# Changes to a nanobody against a bacterial DUF968 domain-containing protein

Target, the DUF968 domain-containing protein: MTKAEREHLSRVVALGCIVCRQLGHGETPAELHHVRSGRGIAQRADNFSVIPLCHQHHRNGGHGVAIHAGRQTWEQIFGAELELLQTNLELGGSA

Starting nanobody, numbered sequentially along the chain: QVQLVESGGGLVQPGRSLRLSCAASGYTISGKSSAWYRQAPGKQRELVASIFSSGYTNYADSVKGRFTISRDNGKNTVYLQMNSLKPEDTAVYYCNVNFGLYWGQGTQVTVSS

Backbone model:
């Protein structure tokens, strides 16, 4: 993993779960979810195509809560992975 | 280039209703999250309501059942319907888009006898 990738991942984790923040739960510890849609972005920089999700919204919640429990349903509720990735990149903005 | 313009604030009596609007220009709100925050004098800014790109909504406990956030993508506008207003709802209300990337200037809401 390159220095630039490590610094990016650290910045994204520091944002906290993007879903919990929008739910008003404040900063909730995040895991990194690698975006599966939009192969062009993922193909060039997999470790740059990450969004921050807490354990519940990433893996442990049920259908309609955790993205790994059903991505299509999750996206219908919260938003498309690529839209959230774009938002995350805009908030994290690299100079 | 990007502007968020809030309107609909004012002075009202307790128990009355107001509807805030946040019209966006230079940025398309469809497919993005939007939210309303408020800040009372001497207090930290707090999330009031949010709406996800899919239309899923969330509310602060203090406003649940009284406030409703909505969005009209055709008008590129986010709304906050505020019913049963209380003096503690007095604050400057700000809309934002994209998790706080863009903010409006704010509109004052004052609830007083």
């Amino acid at each position: 993993m390159t220095k630039a990738e490590r610094e990016h991942l650290s910045r994204v984790v520091a944002l906290g779960c993007i879903v919990c923040r929008q739910l008003g739960h404040g900063e909730t510890p995040a895991e990194l979810h690698h975006v599966r849609s939009g192969r062009g972005i993922a193909q060039r920089a997999d470790n740059f195509s990450v969004i921050p999700l807490c354990h519940q919204h990433h893996r442990n919640g049920g259908h309609g809560v955790a993205i790994h429990a059903g991505r299509q349903t999750w996206e219908q509720i919260f938003g498309a992975e690529l839209e959230l990735l774009q938002t995350n990149l805009e908030l994290g903005g690299s100079a | 280039q990007v502007q968020l313009v809030e309107s609909g604030g004012g002075l009202v009596q307790p128990g009355r209703s107001l509807r805030l609007s946040c019209a966006a220009s230079g940025y398309t709100i469809s497919g993005k999250s939007s939210a309303w925050y408020r800040q009372a004098p001497g207090k930290q800014r707090e999330l009031v309501a949010s709406i996800f790109s899919s239309g899923y909504t969330n509310y602060a406990d203090s406003v649940k059942g009284r406030f409703t956030i909505s969005r009209d993508n055709g008008k590129n506008t986010v709304y906050l319907q505020m019913n049963s207003l209380k003096p503690e709802d007095t604050a400057v209300y700000y809309c934002n888009v994209n998790f706080g990337l863009y903010w409006g200037q704010g509109t004052q809401v004052t609830v007083s006898s």

Every structure and binding outcome here was computed, and none was measured.

## 1. Ser33Lys + Asn58Asp

With Ser33Lys + Asn58Asp, predicted binding got worse. Binder Ser33 in CDR1 had hydrogen-bonded to target Gln22, and Asn58 in CDR2 to the backbone of target Gln22 and Leu23. The mutant could not be placed reliably. Charged groups may have suited these neutral partners poorly, but neither change was tested alone. The starting design remained the current lead.

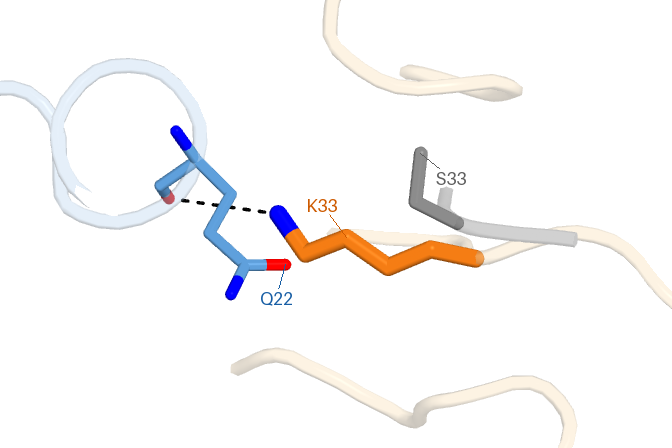
Ser33Lys beside target Gln22, with the old side chain gray, the new one orange and the target blue. Here and below, any dashes link polar atoms that lie close in one sampled model; the text goes by what most predictions agree on, which may be fewer bonds.

## 2. Gly31His + Lys32Arg

For Gly31His + Lys32Arg, the prediction was a gain of affinity. These CDR1 positions had only grazed target Glu83 and Gln86. His31 now hydrogen-bonded to Glu83, while Arg32 lay against Gln86 and formed a salt bridge with target Glu90. Elsewhere, binder Tyr27 met Glu90, Ser53 bonded to Glu83, and Ile51 gained a backbone hydrogen bond to target Gln22. Hydrogen-bond donors with more reach probably suited this acidic helix. Both changes were carried forward, their separate shares unknown.

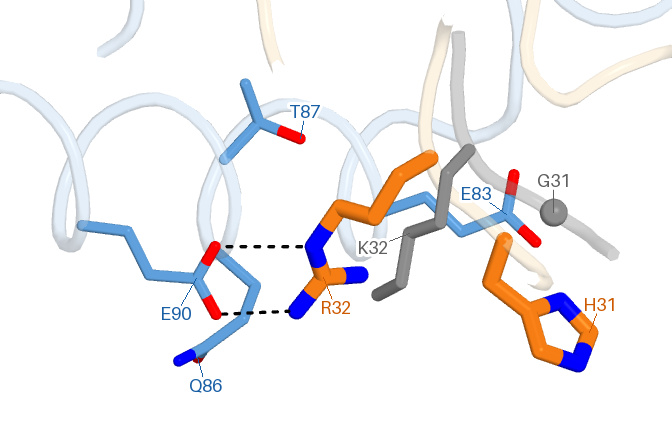
Gly31His + Lys32Arg with target Glu83, Gln86, Thr87 and Glu90.

## 3. Asn58Tyr

Adding Asn58Tyr was expected to leave binding about the same. Tyrosine kept the contact with target Leu23 but gave up the hydrogen bond to its backbone. The ring's nonpolar surface may have made up the difference. The change was not kept.

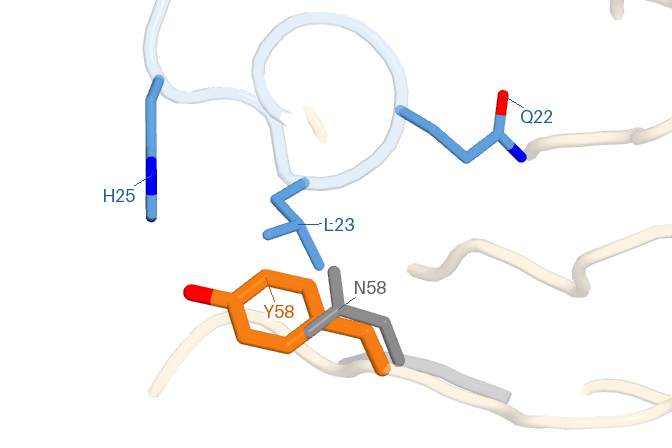
Asn58Tyr with target Gln22, Leu23 and His25.

## 4. Phe99Leu

Predicted affinity went up with Phe99Leu. In CDR3, phenylalanine had touched target Ile18, Gln22, Leu84, Thr87 and Leu91. Leucine left Leu84 but added packing and a backbone hydrogen bond with target Arg21, while binder Ile51 lost its bond to Gln22. A smaller aliphatic side chain may have fitted better between these helices. This mutant became the current lead.

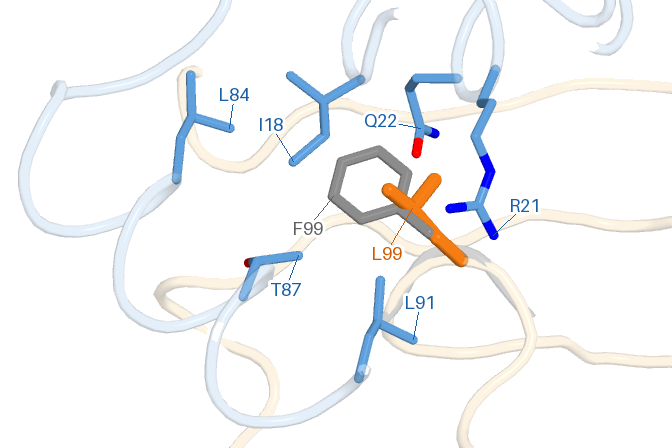
Phe99Leu among target Ile18, Arg21, Gln22, Leu84, Thr87 and Leu91.

## 5. Leu99Glu

Against the current lead, Leu99Glu was predicted to give a poorer binder. Glutamate formed a salt bridge with target Arg21, but lost the backbone bond to it and the contact with target Leu91. The bridge probably did not repay the cost of putting a charge in a partly hydrophobic site. Leucine stayed.

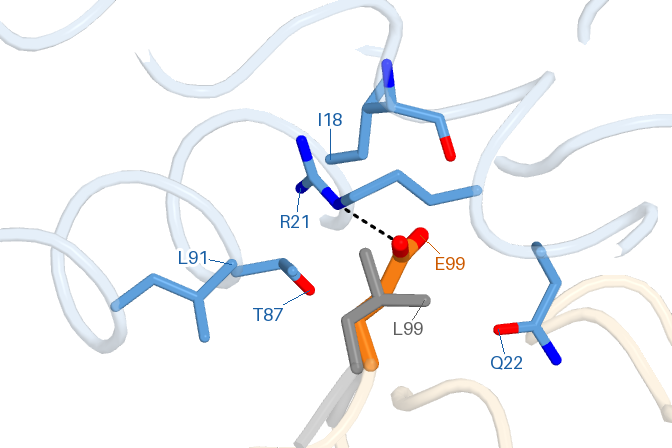
Leu99Glu among target Ile18, Arg21, Gln22, Thr87 and Leu91.

## 6. Asn98Tyr

The modelled effect of Asn98Tyr on binding was strongly detrimental. Binder Asn98 in CDR3 had hydrogen-bonded to target Thr87 and Glu90, and no dependable arrangement emerged for the mutant. A bulky ring may have been unable to reproduce the short amide's bonds. The change was dropped.

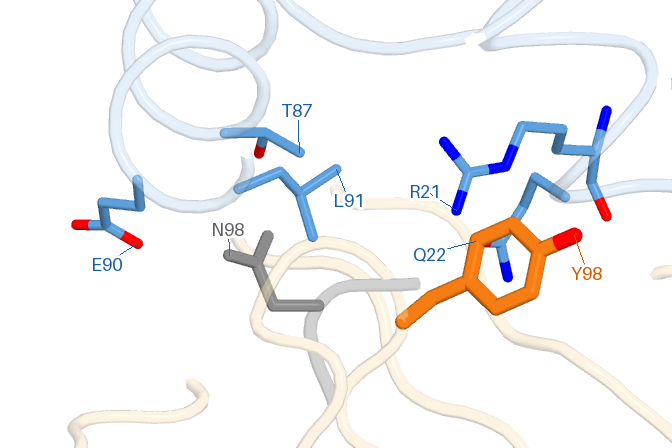
Asn98Tyr laid onto the earlier design's pose, near target Arg21, Gln22, Thr87, Glu90 and Leu91.

## 7. Ser54Asp + Leu101Asp

With Ser54Asp + Leu101Asp, predicted binding got much worse. Binder Ser54 in CDR2 had bonded to the backbone of target Ile77, while Leu101 in CDR3 had brushed target Glu90, Leu91 and Ser94. The mutant's placement was uncertain. Repulsion from the target's glutamates was plausible, though neither aspartate could be singled out. Both were discarded.

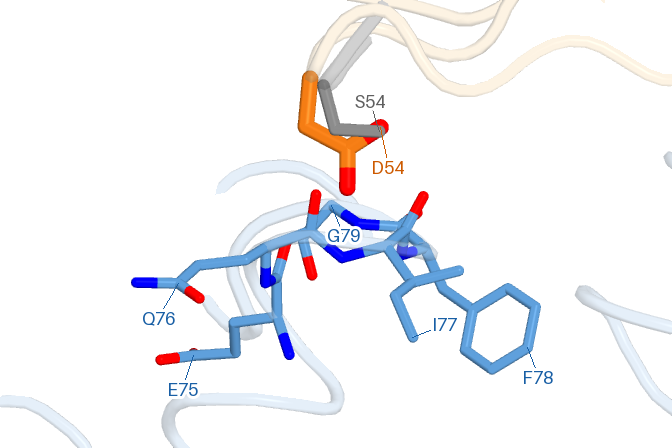
Ser54Asp laid onto the earlier design's pose, beside target Glu75 through Gly79.

## 8. Tyr56Phe

For Tyr56Phe, the prediction was essentially no change in affinity. Either ring at this CDR2 position rested on target Ile77, suggesting that the hydroxyl contributed little. The current lead kept its tyrosine.

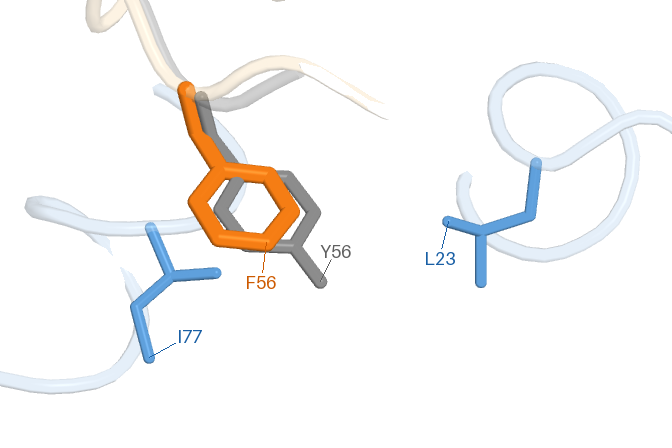
Tyr56Phe with target Leu23 and Ile77.

## 9. Tyr56Asn + Leu99Val

Adding Tyr56Asn + Leu99Val was expected to make little difference to binding. Asn56 still touched target Ile77 and added a hydrogen bond to its backbone. Val99 held on to target Arg21 and Gln22 but no longer reached Ile18, Thr87 or Leu91. The new bond may have offset the lost packing, or both changes may have been nearly neutral. Neither was kept.

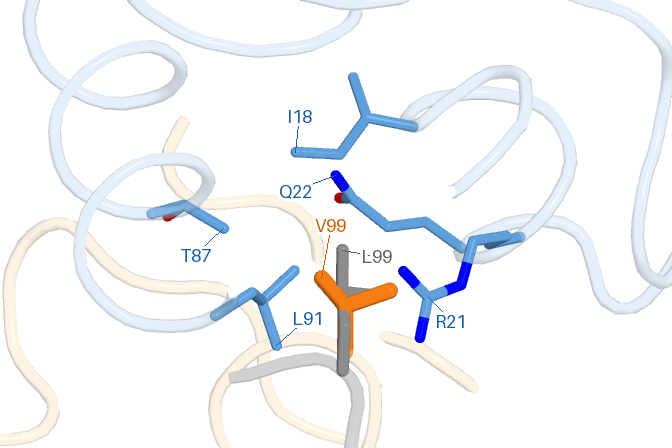
Leu99Val with target Ile18, Arg21, Gln22, Thr87 and Leu91.

## 10. Ser50Asn + Leu99Phe

Predicted affinity went down with Ser50Asn + Leu99Phe. In CDR2, Asn50 touched target Gln22 without serine's bond to its backbone, and binder Asn58 lost its bond to the backbone of target Leu23. Phe99 kept all of leucine's partners, including the Arg21 bond, although it had been the less favored residue earlier. Either change could have contributed, and both were dropped.

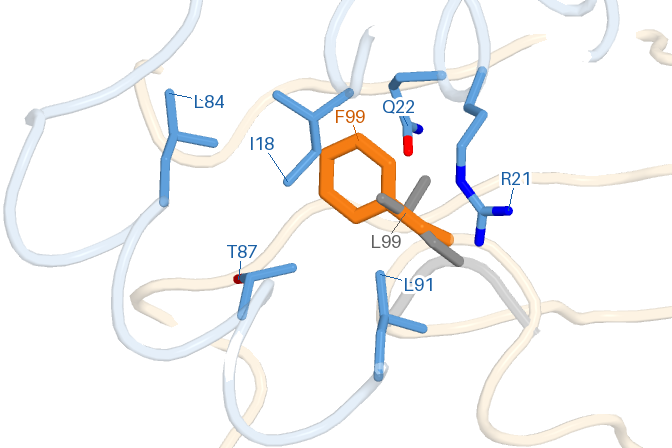
Leu99Phe among target Ile18, Arg21, Gln22, Leu84, Thr87 and Leu91.

## 11. Leu99Tyr

Against the current lead, Leu99Tyr was predicted to give a weaker binder. Tyrosine kept the backbone bond to target Arg21 but stopped packing against that residue, while binder Ile51 regained its backbone bond to target Gln22. As with phenylalanine, a rigid ring seemed to fit less well than leucine, which stayed.

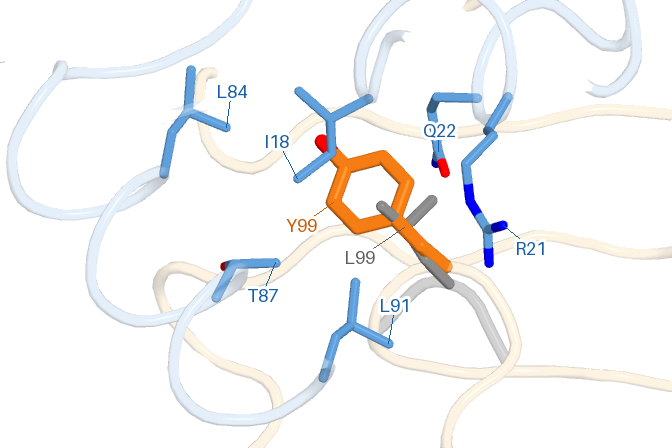
Leu99Tyr among target Ile18, Arg21, Gln22, Leu84, Thr87 and Leu91.

## 12. Ser33Thr

The modelled effect of Ser33Thr on binding was favorable. In the current lead, Ser33 had merely touched target Gln22, whereas threonine hydrogen-bonded to it. The branched side chain may have held its hydroxyl in a more useful orientation. Binder Arg32 also gained contact with target Thr87, and framework Leu47 lost contact with target Gly24. The change was carried forward.

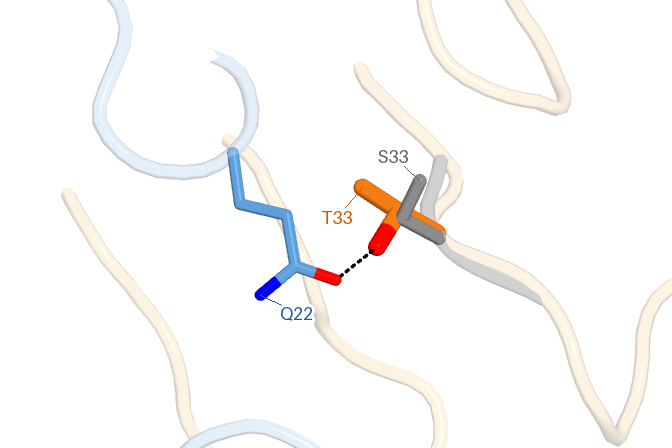
Ser33Thr beside target Gln22.

## 13. Arg32Asn

With Arg32Asn, predicted binding got much worse. Asparagine hydrogen-bonded to target Thr87 but lost the Glu90 salt bridge and the Gln86 contact. Binder His31 also came away from target Glu83, and binder Tyr27 stopped packing against Glu90, though Leu47 regained target Gly24. Arginine thus appeared to support its CDR1 neighbors' contacts too, and it was retained.

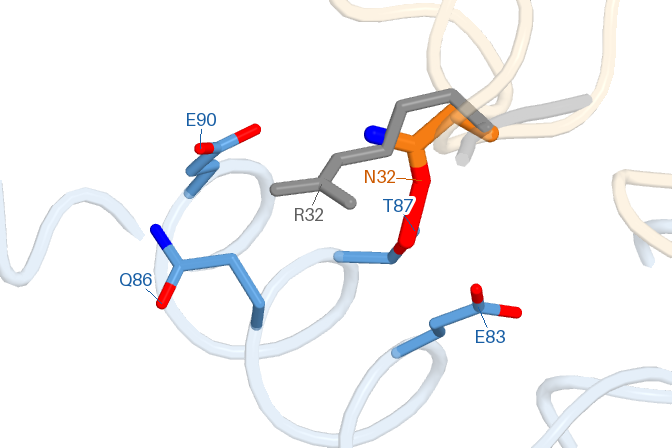
Arg32Asn with target Glu83, Gln86, Thr87 and Glu90.

## 14. Tyr56Arg

For Tyr56Arg, the prediction was a large loss of affinity. Tyrosine had rested on target Ile77, and the mutant gave no trustworthy complex to inspect. Since phenylalanine had been tolerated here, as had asparagine in a pair, arginine's charge or length seemed a likelier cause than the missing ring. The change was dropped.

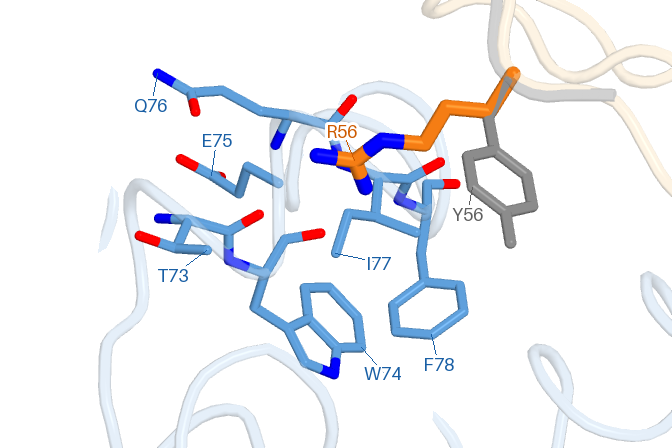
Tyr56Arg laid onto the earlier design's pose, beside target Thr73 through Phe78.

## 15. Tyr56Ile + Asn98Glu

Adding Tyr56Ile + Asn98Glu was expected to make binding far weaker. Tyr56 had covered target Ile77 and Asn98 had bonded to target Thr87 and Glu90, but the new contacts could not be established. A carboxylate beside Glu90 may have been repelled, although a cost from isoleucine could not be excluded. Neither change was kept.

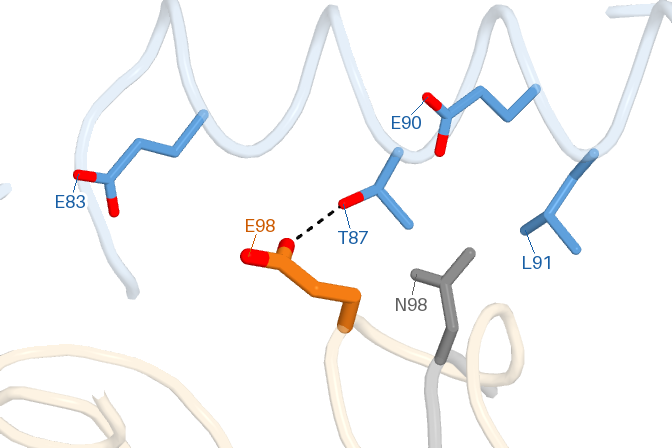
Asn98Glu with target Glu83, Thr87, Glu90 and Leu91.

## 16. Ser53Phe + Leu99Thr

Predicted affinity fell sharply with Ser53Phe + Leu99Thr. The first change removed the CDR2 hydroxyl that had bonded to target Glu83, and the second put a smaller, polar residue where leucine had met target Ile18 and Leu91. Both were plausible costs, but the mutant had no reliable placement and the pair was not separated. It was discarded.

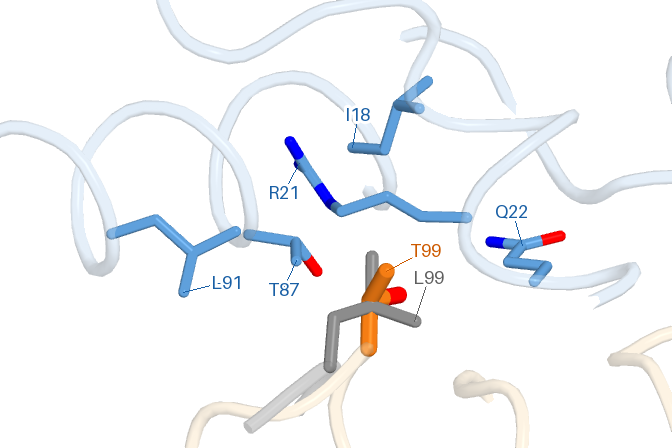
Leu99Thr with target Ile18, Arg21, Gln22, Thr87 and Leu91.

## 17. Arg32Lys + Ser53Gly

Against the current lead, Arg32Lys + Ser53Gly was predicted to give a poorer binder. Lysine preserved the salt bridge with target Glu90 but not the packing on Gln86 and Thr87. Glycine lost serine's bond to target Glu83, while binder Leu47 regained target Gly24. Keeping the charge was apparently not enough, though either loss could have mattered. Neither change was kept.

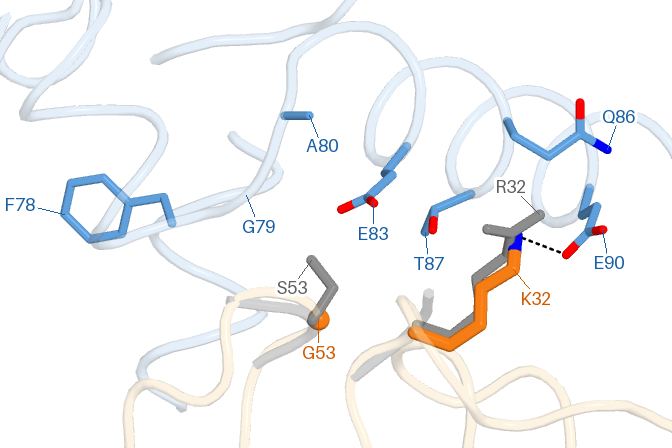
Arg32Lys + Ser53Gly with target residues including Glu83, Gln86, Thr87 and Glu90.

## The final design and what the target wants

The best design carried Gly31His + Lys32Arg + Ser33Thr + Phe99Leu. It was predicted to bind far better than the start, with a confidently modelled interface.

Final nanobody: QVQLVESGGGLVQPGRSLRLSCAASGYTISHRTSAWYRQAPGKQRELVASIFSSGYTNYADSVKGRFTISRDNGKNTVYLQMNSLKPEDTAVYYCNVNLGLYWGQGTQVTVSS

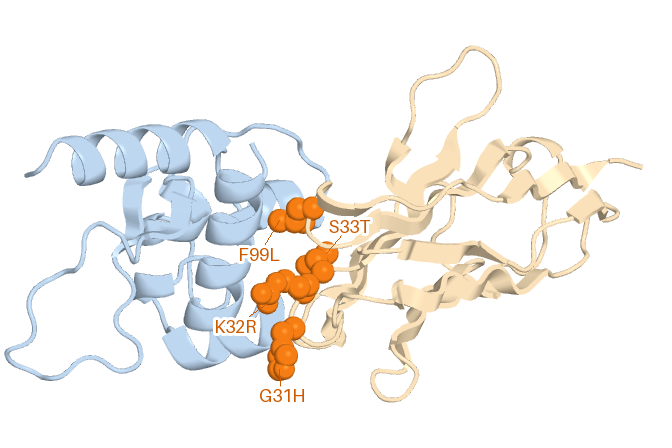
The whole final complex, with the target pale blue, the binder pale orange and side chains that differ from the start as orange spheres.

Along the target's acidic helix, the predictions favored hydrogen-bond donors and a long cationic side chain: binder His31 and Ser53 facing Glu83, and binder Tyr27, Arg32 and Asn98 facing Glu90. For the patch around target Ile18, Arg21 and Leu91, they favored a medium aliphatic residue at binder position 99, with leucine ahead of aromatic rings and glutamate.

Around target Gln22 and Leu23, the favored design used small, neutral polar residues at binder Thr33, Ser50 and Asn58, beside the untested ring of Phe52. Binder Ser54 and Tyr56 held target Ile77. Position 58 tolerated tyrosine and position 56 phenylalanine, without a predicted gain.

The predictions argued most clearly against shortening binder Arg32 to asparagine, enlarging Asn98 to tyrosine and placing arginine at position 56. Every mutant that added an acidic residue also lost predicted affinity, although only Leu99Glu tested one alone.